# Fitting a minibinder to a transposase surface

A surface that mixes charged and oily groups poses an awkward chemical problem. Its charges are already comfortable in water, so a binder must offer good replacements for the water it displaces while also fitting against the nonpolar parts. This site on a transposase is such a mixture, with arginines, lysine and small polar residues near exposed aromatic rings. The binder is a 94-residue helical minibinder that meets it with its second and third helices.

Target sequence: MWSEPYLETCCRSALHRLMLSGAAGRPPGMKDQPCLERLERMGLASQDTNGRYHPTPQGAARHESEILSPS

Starting binder: MSEEKKKVYKLGIEELEKFLKVIDSLPDDPEEIEDNFVDYVNKLEKKISKEYFKLVHRPMFALIIRIFDEKLTKEEVIKEVKKVIKDFKKLIKQ

Predicted starting complex, target first:
Amino acid sequence: MWSEPYLETCCRSALHRLMLSGAAGRPPGMKDQPCLERLERMGLASQDTNGRYHPTPQGAARHESEILSPS
Amino acid sequence: MSEEKKKVYKLGIEELEKFLKVIDSLPDDPEEIEDNFVDYVNKLEKKISKEYFKLVHRPMFALIIRIFDEKLTKEEVIKEVKKVIKDFKKLIKQ
């Protein structure tokens, strides 16, 4: 069973895009922003002073366990 | 395979075919195409229990990731979605 709280497909996609964004992070204002905001509320993402989103250590761990190595 | 599992694959095929009917109207932009494909997978996700949704989620999410990571063209996405549909149909017949 996937970890709690459950990540819907849109939030799983947003988390993956976030991990791939590198040091630059994900910009605000795109279609996935509601999922980035939910990830932030869950502690899996954070928004920097320029409004760009970056993964937290918890977000990176969740990406590894549920997206890169799901089982 | 149980009838419940067959129904899950049939619902998956149905949503994928709906997506194929609209993909030609989308911009040929991988992020836009992925965003729309995710909407169809989310619709399917709401119809199925989490336990059963796992049966179909892996191939769909693998494609979601590839569209963004590999910057797939619209034509490539159509081809890959048709491959997923074919695989689901094959599983139903087993």

Every structure and binding effect here is computed, not measured. All replacements are in the binder, and each design is compared with the baseline, the best design up to that point.

1. Binding affinity following D35→Q/K50→R is predicted to be higher. On helix 2, Q35 gives up the aspartate's salt bridge to target R17 and rests against R17 and K31. On helix 3, R50 keeps the lysine's contact with target Y6 and also reaches W2. Arginine's flat guanidinium suits aromatic rings, which may offset the lost charge pairing, but the two effects are not separated. Both replacements enter the baseline.

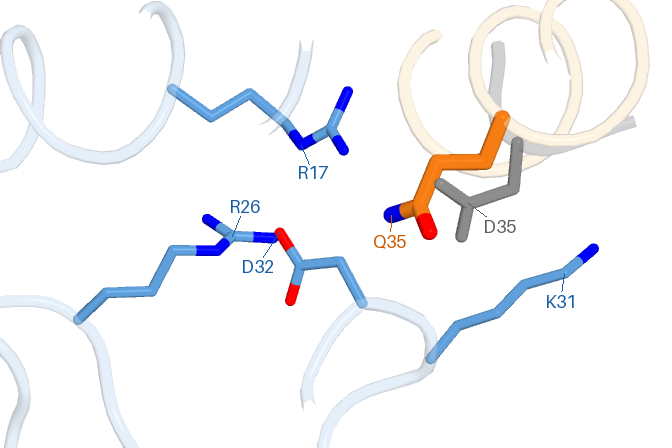
D35→Q near target R17, R26, K31 and D32, with the old side chain in gray, the new one in orange and target residues in blue. The close-ups each come from a single predicted structure, whose polar contacts are dashed; only those that persist from model to model count as bonds in the text.

2. With R50→S/R58→K, the binder is expected to grip the target less well. Serine loses target Y6 and only grazes W2, and binder F53 also slips off W2. Position 58 hardly reaches the target with either side chain, so the uncovered rings are the likelier cause.

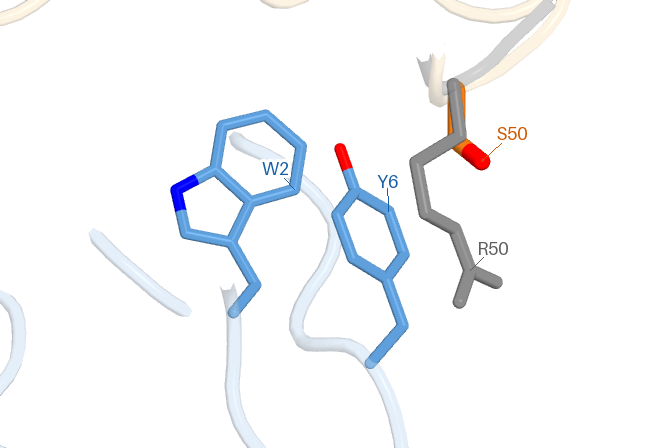
R50→S beside target W2 and Y6.

3. If Q35→R/F53→L is made, predicted binding is far poorer. No reliable bound arrangement emerges, so only the old contacts can guide us. Arginine would bring positive charge up to target R17 and K31, while leucine removes a ring that lay against target W2. Either could hurt.

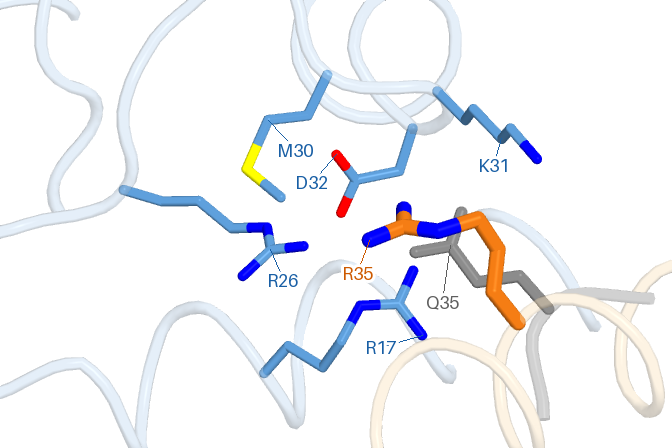
Q35→R among target R17, R26, M30, K31 and D32.

4. Computed affinity following E34→D turns out higher. The shorter acid on helix 2 keeps its salt bridge to target R17, though it no longer packs against it. Nearby, binder E31 gains contact with target M30, and Q35 with target D32. Aspartate may hold the same charge pair with less flexibility to lose, letting its neighbours settle against the loop. D34 joins the baseline.

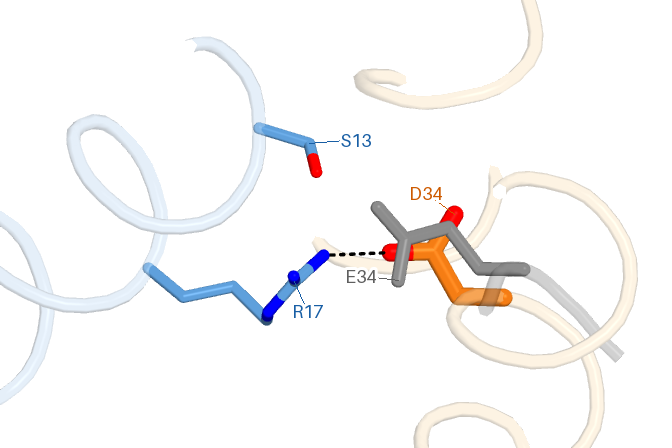
E34→D with target S13 and R17.

5. With Q35→I/V38→F/D39→G/E45→N, the modelled grip is much weaker, and the binder finds no convincing position. These replacements disturb much of helix 2: Q35's hydrogen bond to the target D32 backbone, V38's fit on target T9 and C10, D39's salt bridge to target K31, and E45's hydrogen bonds to target Y6 and T9. No single one can be blamed.

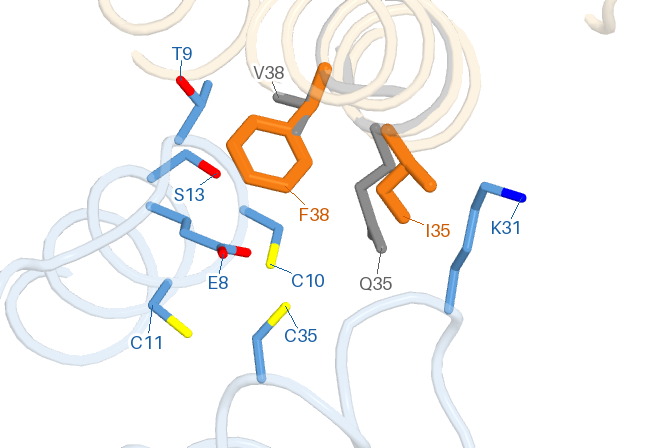
Q35→I and V38→F, laid onto the earlier design's pose, near target T9, C10, S13 and K31.

6. If F68→V is made, binding is expected to be comparable. Near the end of helix 3, phenylalanine lay against target R17 and L20. Valine retains only L20, while binder I65 picks up target I67. The ring appears dispensable, but the baseline keeps F68.

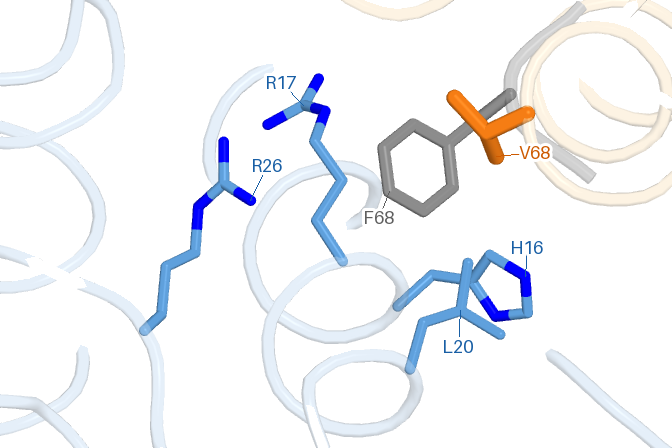
F68→V near target H16, R17, L20 and R26.

7. Predicted affinity following V38→I/K54→E/F68→L/D69→Y is far lower, with no trustworthy model of the complex. Isoleucine adds bulk against target T9 and C10, and glutamate reverses a charge beside target W2. Leucine trims the side chain facing target L20, and tyrosine displaces the acid bonded to target H16. Their individual costs remain unknown.

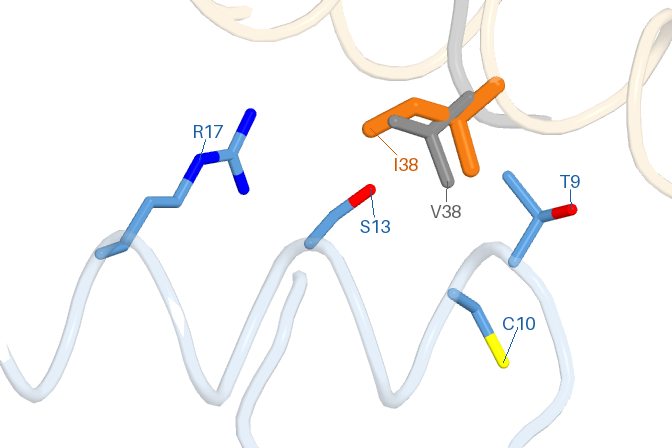
V38→I beside target T9, C10, S13 and R17.

8. With N42→L, the binder is predicted to hold on about as well. Asparagine on helix 2 made a hydrogen bond to the backbone of target C10, whereas leucine packs against target E8 and C10. Nonpolar contact seems to repay the lost bond and no more. N42 stays.

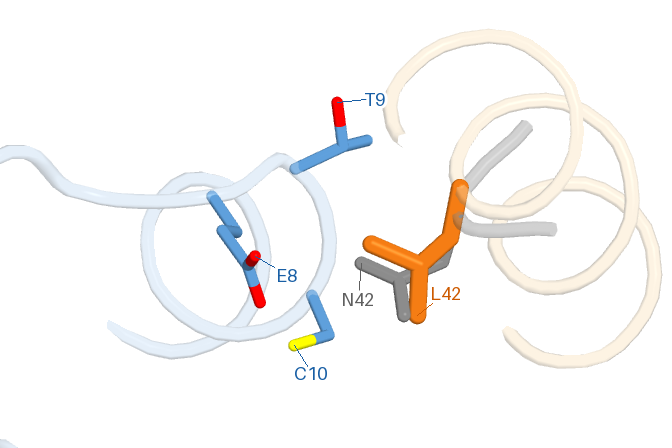
N42→L against target E8, T9 and C10.

9. If E31→S/N42→S/I65→H/D69→N is made, computed binding is much poorer. S31 loses both the salt bridge to target R26 and the contact with M30. S42 and N69 merely brush the target, giving up hydrogen bonds to its C10 backbone and H16. Although H65 touches target H16 and I67, the polar attachments lost along both helices probably outweigh that.

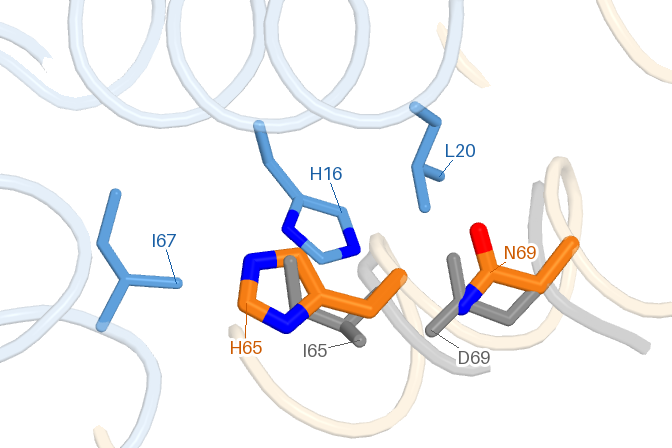
I65→H and D69→N near target H16, L20 and I67.

10. Affinity following Q35→D/D39→E is predicted to be essentially unchanged. D35 restores the salt bridge to target R17 but surrenders glutamine's hold on target D32, and E39 pairs with target K31 just as aspartate did. This looks like an even trade, and it cautions against crediting Q35 alone for the gain in design 1. Neither replacement is kept.

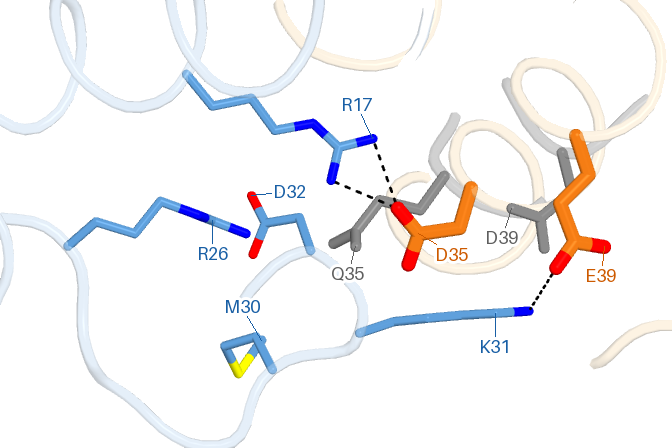
Q35→D and D39→E facing target R17, R26, M30, K31 and D32.

11. With V41→H/E45→I/K54→M/F61→Y, the expected grip is far worse, and the binder's placement becomes uncertain. Isoleucine cannot make E45's side-chain hydrogen bonds, and methionine removes the charge next to target W2. Histidine and tyrosine introduce polar groups where V41 met target T9 and F61 met target R12, S13 and I67. Any of these could contribute.

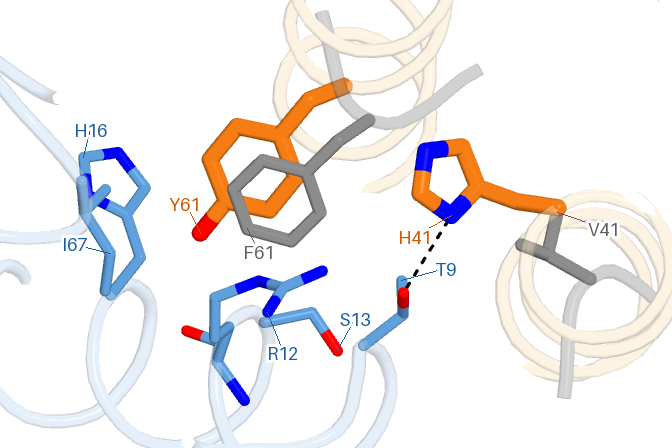
F61→Y and V41→H near target T9, R12, S13, H16 and I67.

12. If E45→T/K54→R is made, modelled binding is far poorer, with no dependable docking arrangement. Arginine preserves the positive charge beside target W2, making it the milder change chemically. Threonine is neutral and probably too short to bridge target Y6 and T9 as glutamate did. Suspicion falls on position 45, though this pair cannot prove it.

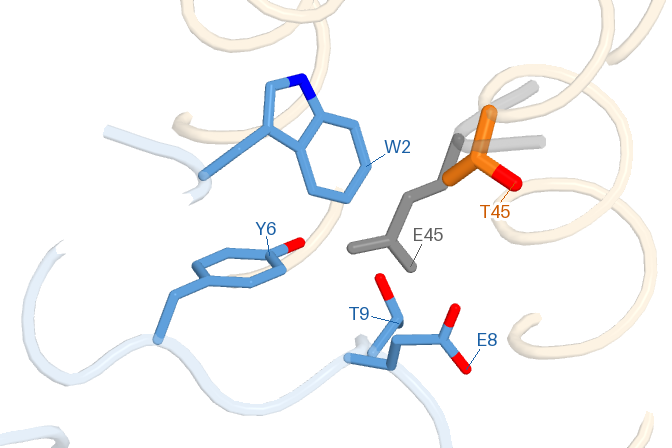
E45→T near target W2, Y6, E8 and T9.

13. Computed affinity following D69→P is lower. Proline touches target L20 but abandons the hydrogen bond to target H16, and neighbouring binder F68 loses target R17. Since proline also lacks a backbone NH, it may distort the end of helix 3.

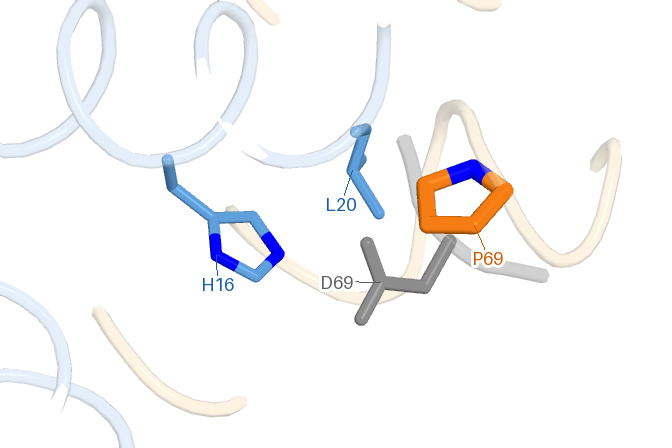
D69→P beside target H16 and L20.

14. With E45→R/I64→E/F68→L/D69→S, the predicted hold is much weaker, and no credible complex forms in the model. Arginine puts a hydrogen-bond donor where E45 accepted bonds from target Y6 and T9. On helix 3, E64 adds charge near target T9 and S13, L68 shrinks the side chain on target L20, and S69 removes the acid at target H16. The damage may well be shared.

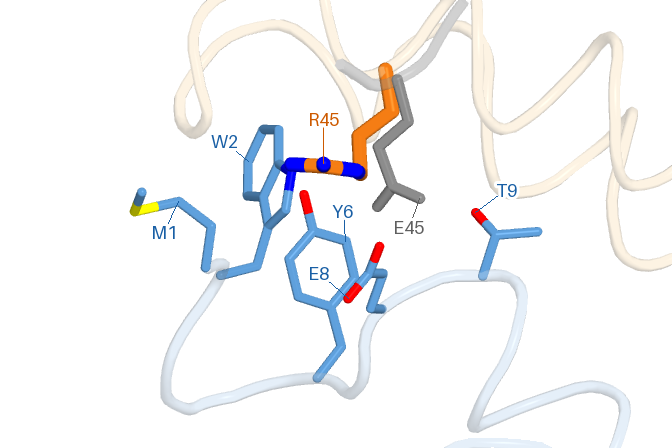
E45→R near target M1, W2, Y6, E8 and T9.

15. If V38→T/K46→Y/K54→E/F61→P is made, binding is expected to be far poorer, and the pose cannot be trusted. Threonine makes the contact with target T9 and C10 more polar, tyrosine forfeits K46's salt bridge to target E8, and glutamate reverses the charge by target W2. Proline both removes F61's packing and threatens to kink helix 3 midway.

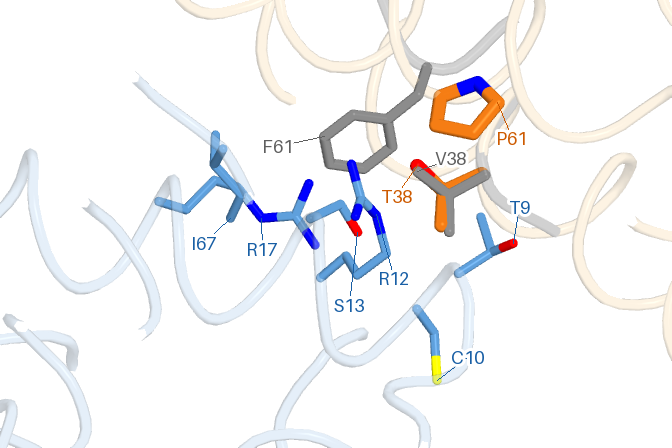
V38→T and F61→P near target T9, C10, R12, S13, R17 and I67.

16. Predicted affinity following V38→I turns out lower. Isoleucine keeps target T9 and C10 and adds S13, yet binder Q35 loses target R17 and its hydrogen bond to the target D32 backbone, and binder E31 leaves target M30. One extra methylene may be enough to nudge helix 2 out of its preferred seat.

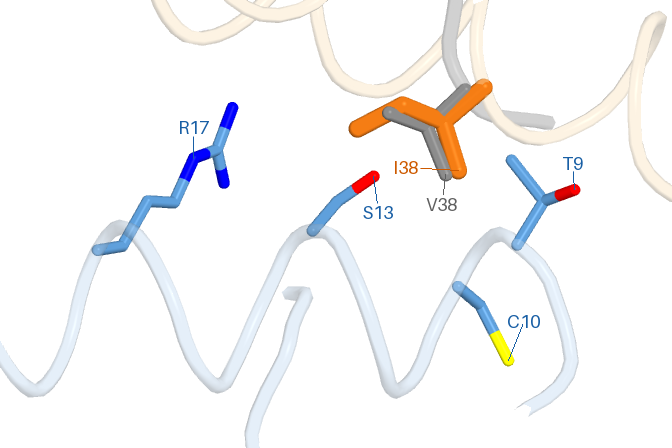
V38→I against target T9, C10, S13 and R17.

17. With F61→M/I65→M/F68→V/L91→K, the binder is predicted to grip the target better. M61 keeps target R12 and S13 but releases I67, which M65 takes up alongside H16. V68 touches target R17 and L20, and binder V38 and I64 now pack on target S13. Flexible methionines and a smaller valine may let the helices nestle closer. However, F68→V alone made little difference and K91, on helix 4, has no lasting target contact, so the credit stays with the group. All four enter the baseline.

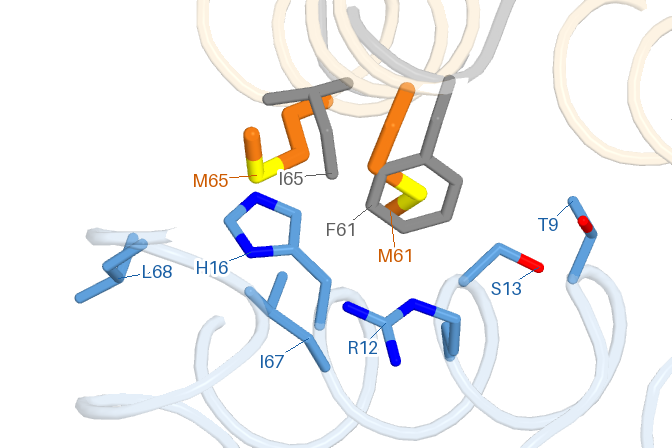
F61→M and I65→M along target T9, R12, S13, H16, I67 and L68.

18. If Q35→S/N36→E/E45→H/R58→I is made, computed binding is much poorer, leaving no clear bound position. Serine probably falls short of target D32, histidine is a poor mimic of the carboxylate at target Y6 and T9, and isoleucine alters the contact with target P70. N36 had only skimmed target K31. Once again a large loss accompanies a change at 45, with other replacements clouding the cause.

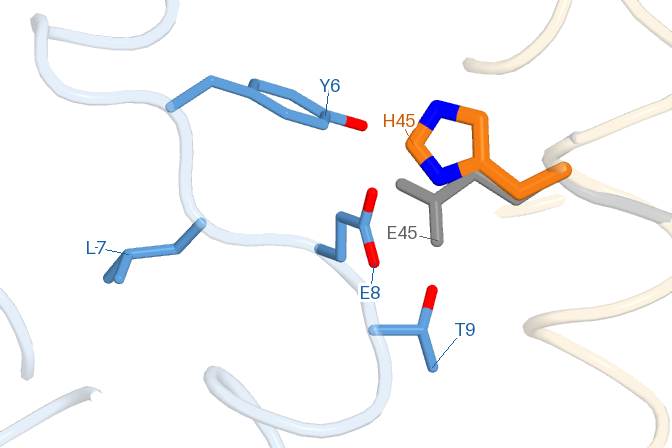
E45→H, laid onto the earlier design's pose, near target Y6, L7, E8 and T9.

19. Affinity following E31→K/D34→E is predicted to be far lower. E34 still pairs with target R17 and adds a hydrogen bond to target S13, although design 4 favored the shorter acid. Binder K31 loses the salt bridge to target R26 and finds no other partner, while Q35 lets go of target D32. Reversing the charge beside an arginine is probably the larger cost.

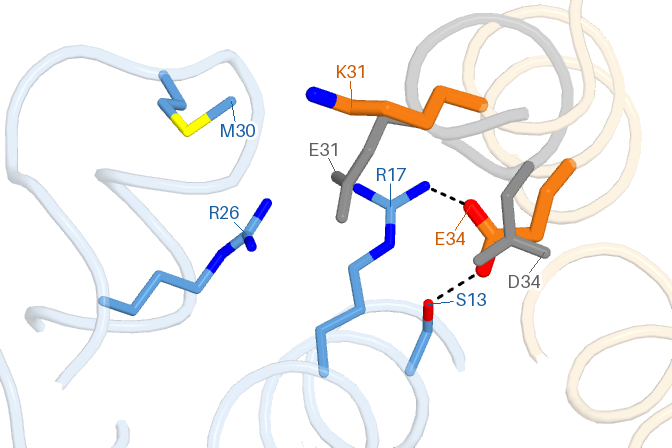
D34→E and E31→K near target S13, R17, R26 and M30.

The best design overall is design 17, carrying E34→D/D35→Q/K50→R/F61→M/I65→M/F68→V/L91→K. Its interface is modelled with confidence, and its predicted binding is far better than that of the starting binder.

Final binder: MSEEKKKVYKLGIEELEKFLKVIDSLPDDPEEIDQNFVDYVNKLEKKISREYFKLVHRPMMALIMRIVDEKLTKEEVIKEVKKVIKDFKKKIKQ

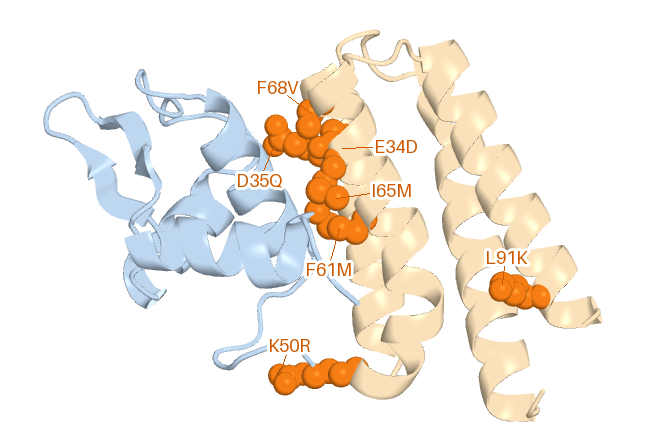
The final complex, with the target in pale blue, the binder in pale orange and side chains that differ from the start as orange spheres.

## What this target wants

On helix 2, the predictions favor acids facing the target's positive charges: E31 for R26, a short D34 for R17, and an acid at 39 for K31. Position 35 accommodates glutamine or aspartate, and 42 asparagine or leucine. Position 38 prefers valine to the bulkier isoleucine. E45, bonded to target Y6 and T9, looks especially worth keeping: every design that replaces it loses a reliable pose, although it is never changed alone.

On helix 3, the predictions favor a long, positive side chain at 50 against target Y6, with F53, K54 and H57 covering target W2. Further along, the best design pairs flexible methionines at 61 and 65 with a small valine at 68, and retains D69 for target H16.

The changes to avoid, by these predictions, are positive charge at 31 or 35, extra bulk at 38, a short side chain at 50, loss of the acid at 31 or 45, and proline in helix 3. Only the cautions about bulk at 38 and proline at 69 rest on single replacements; the rest are inferred from combinations.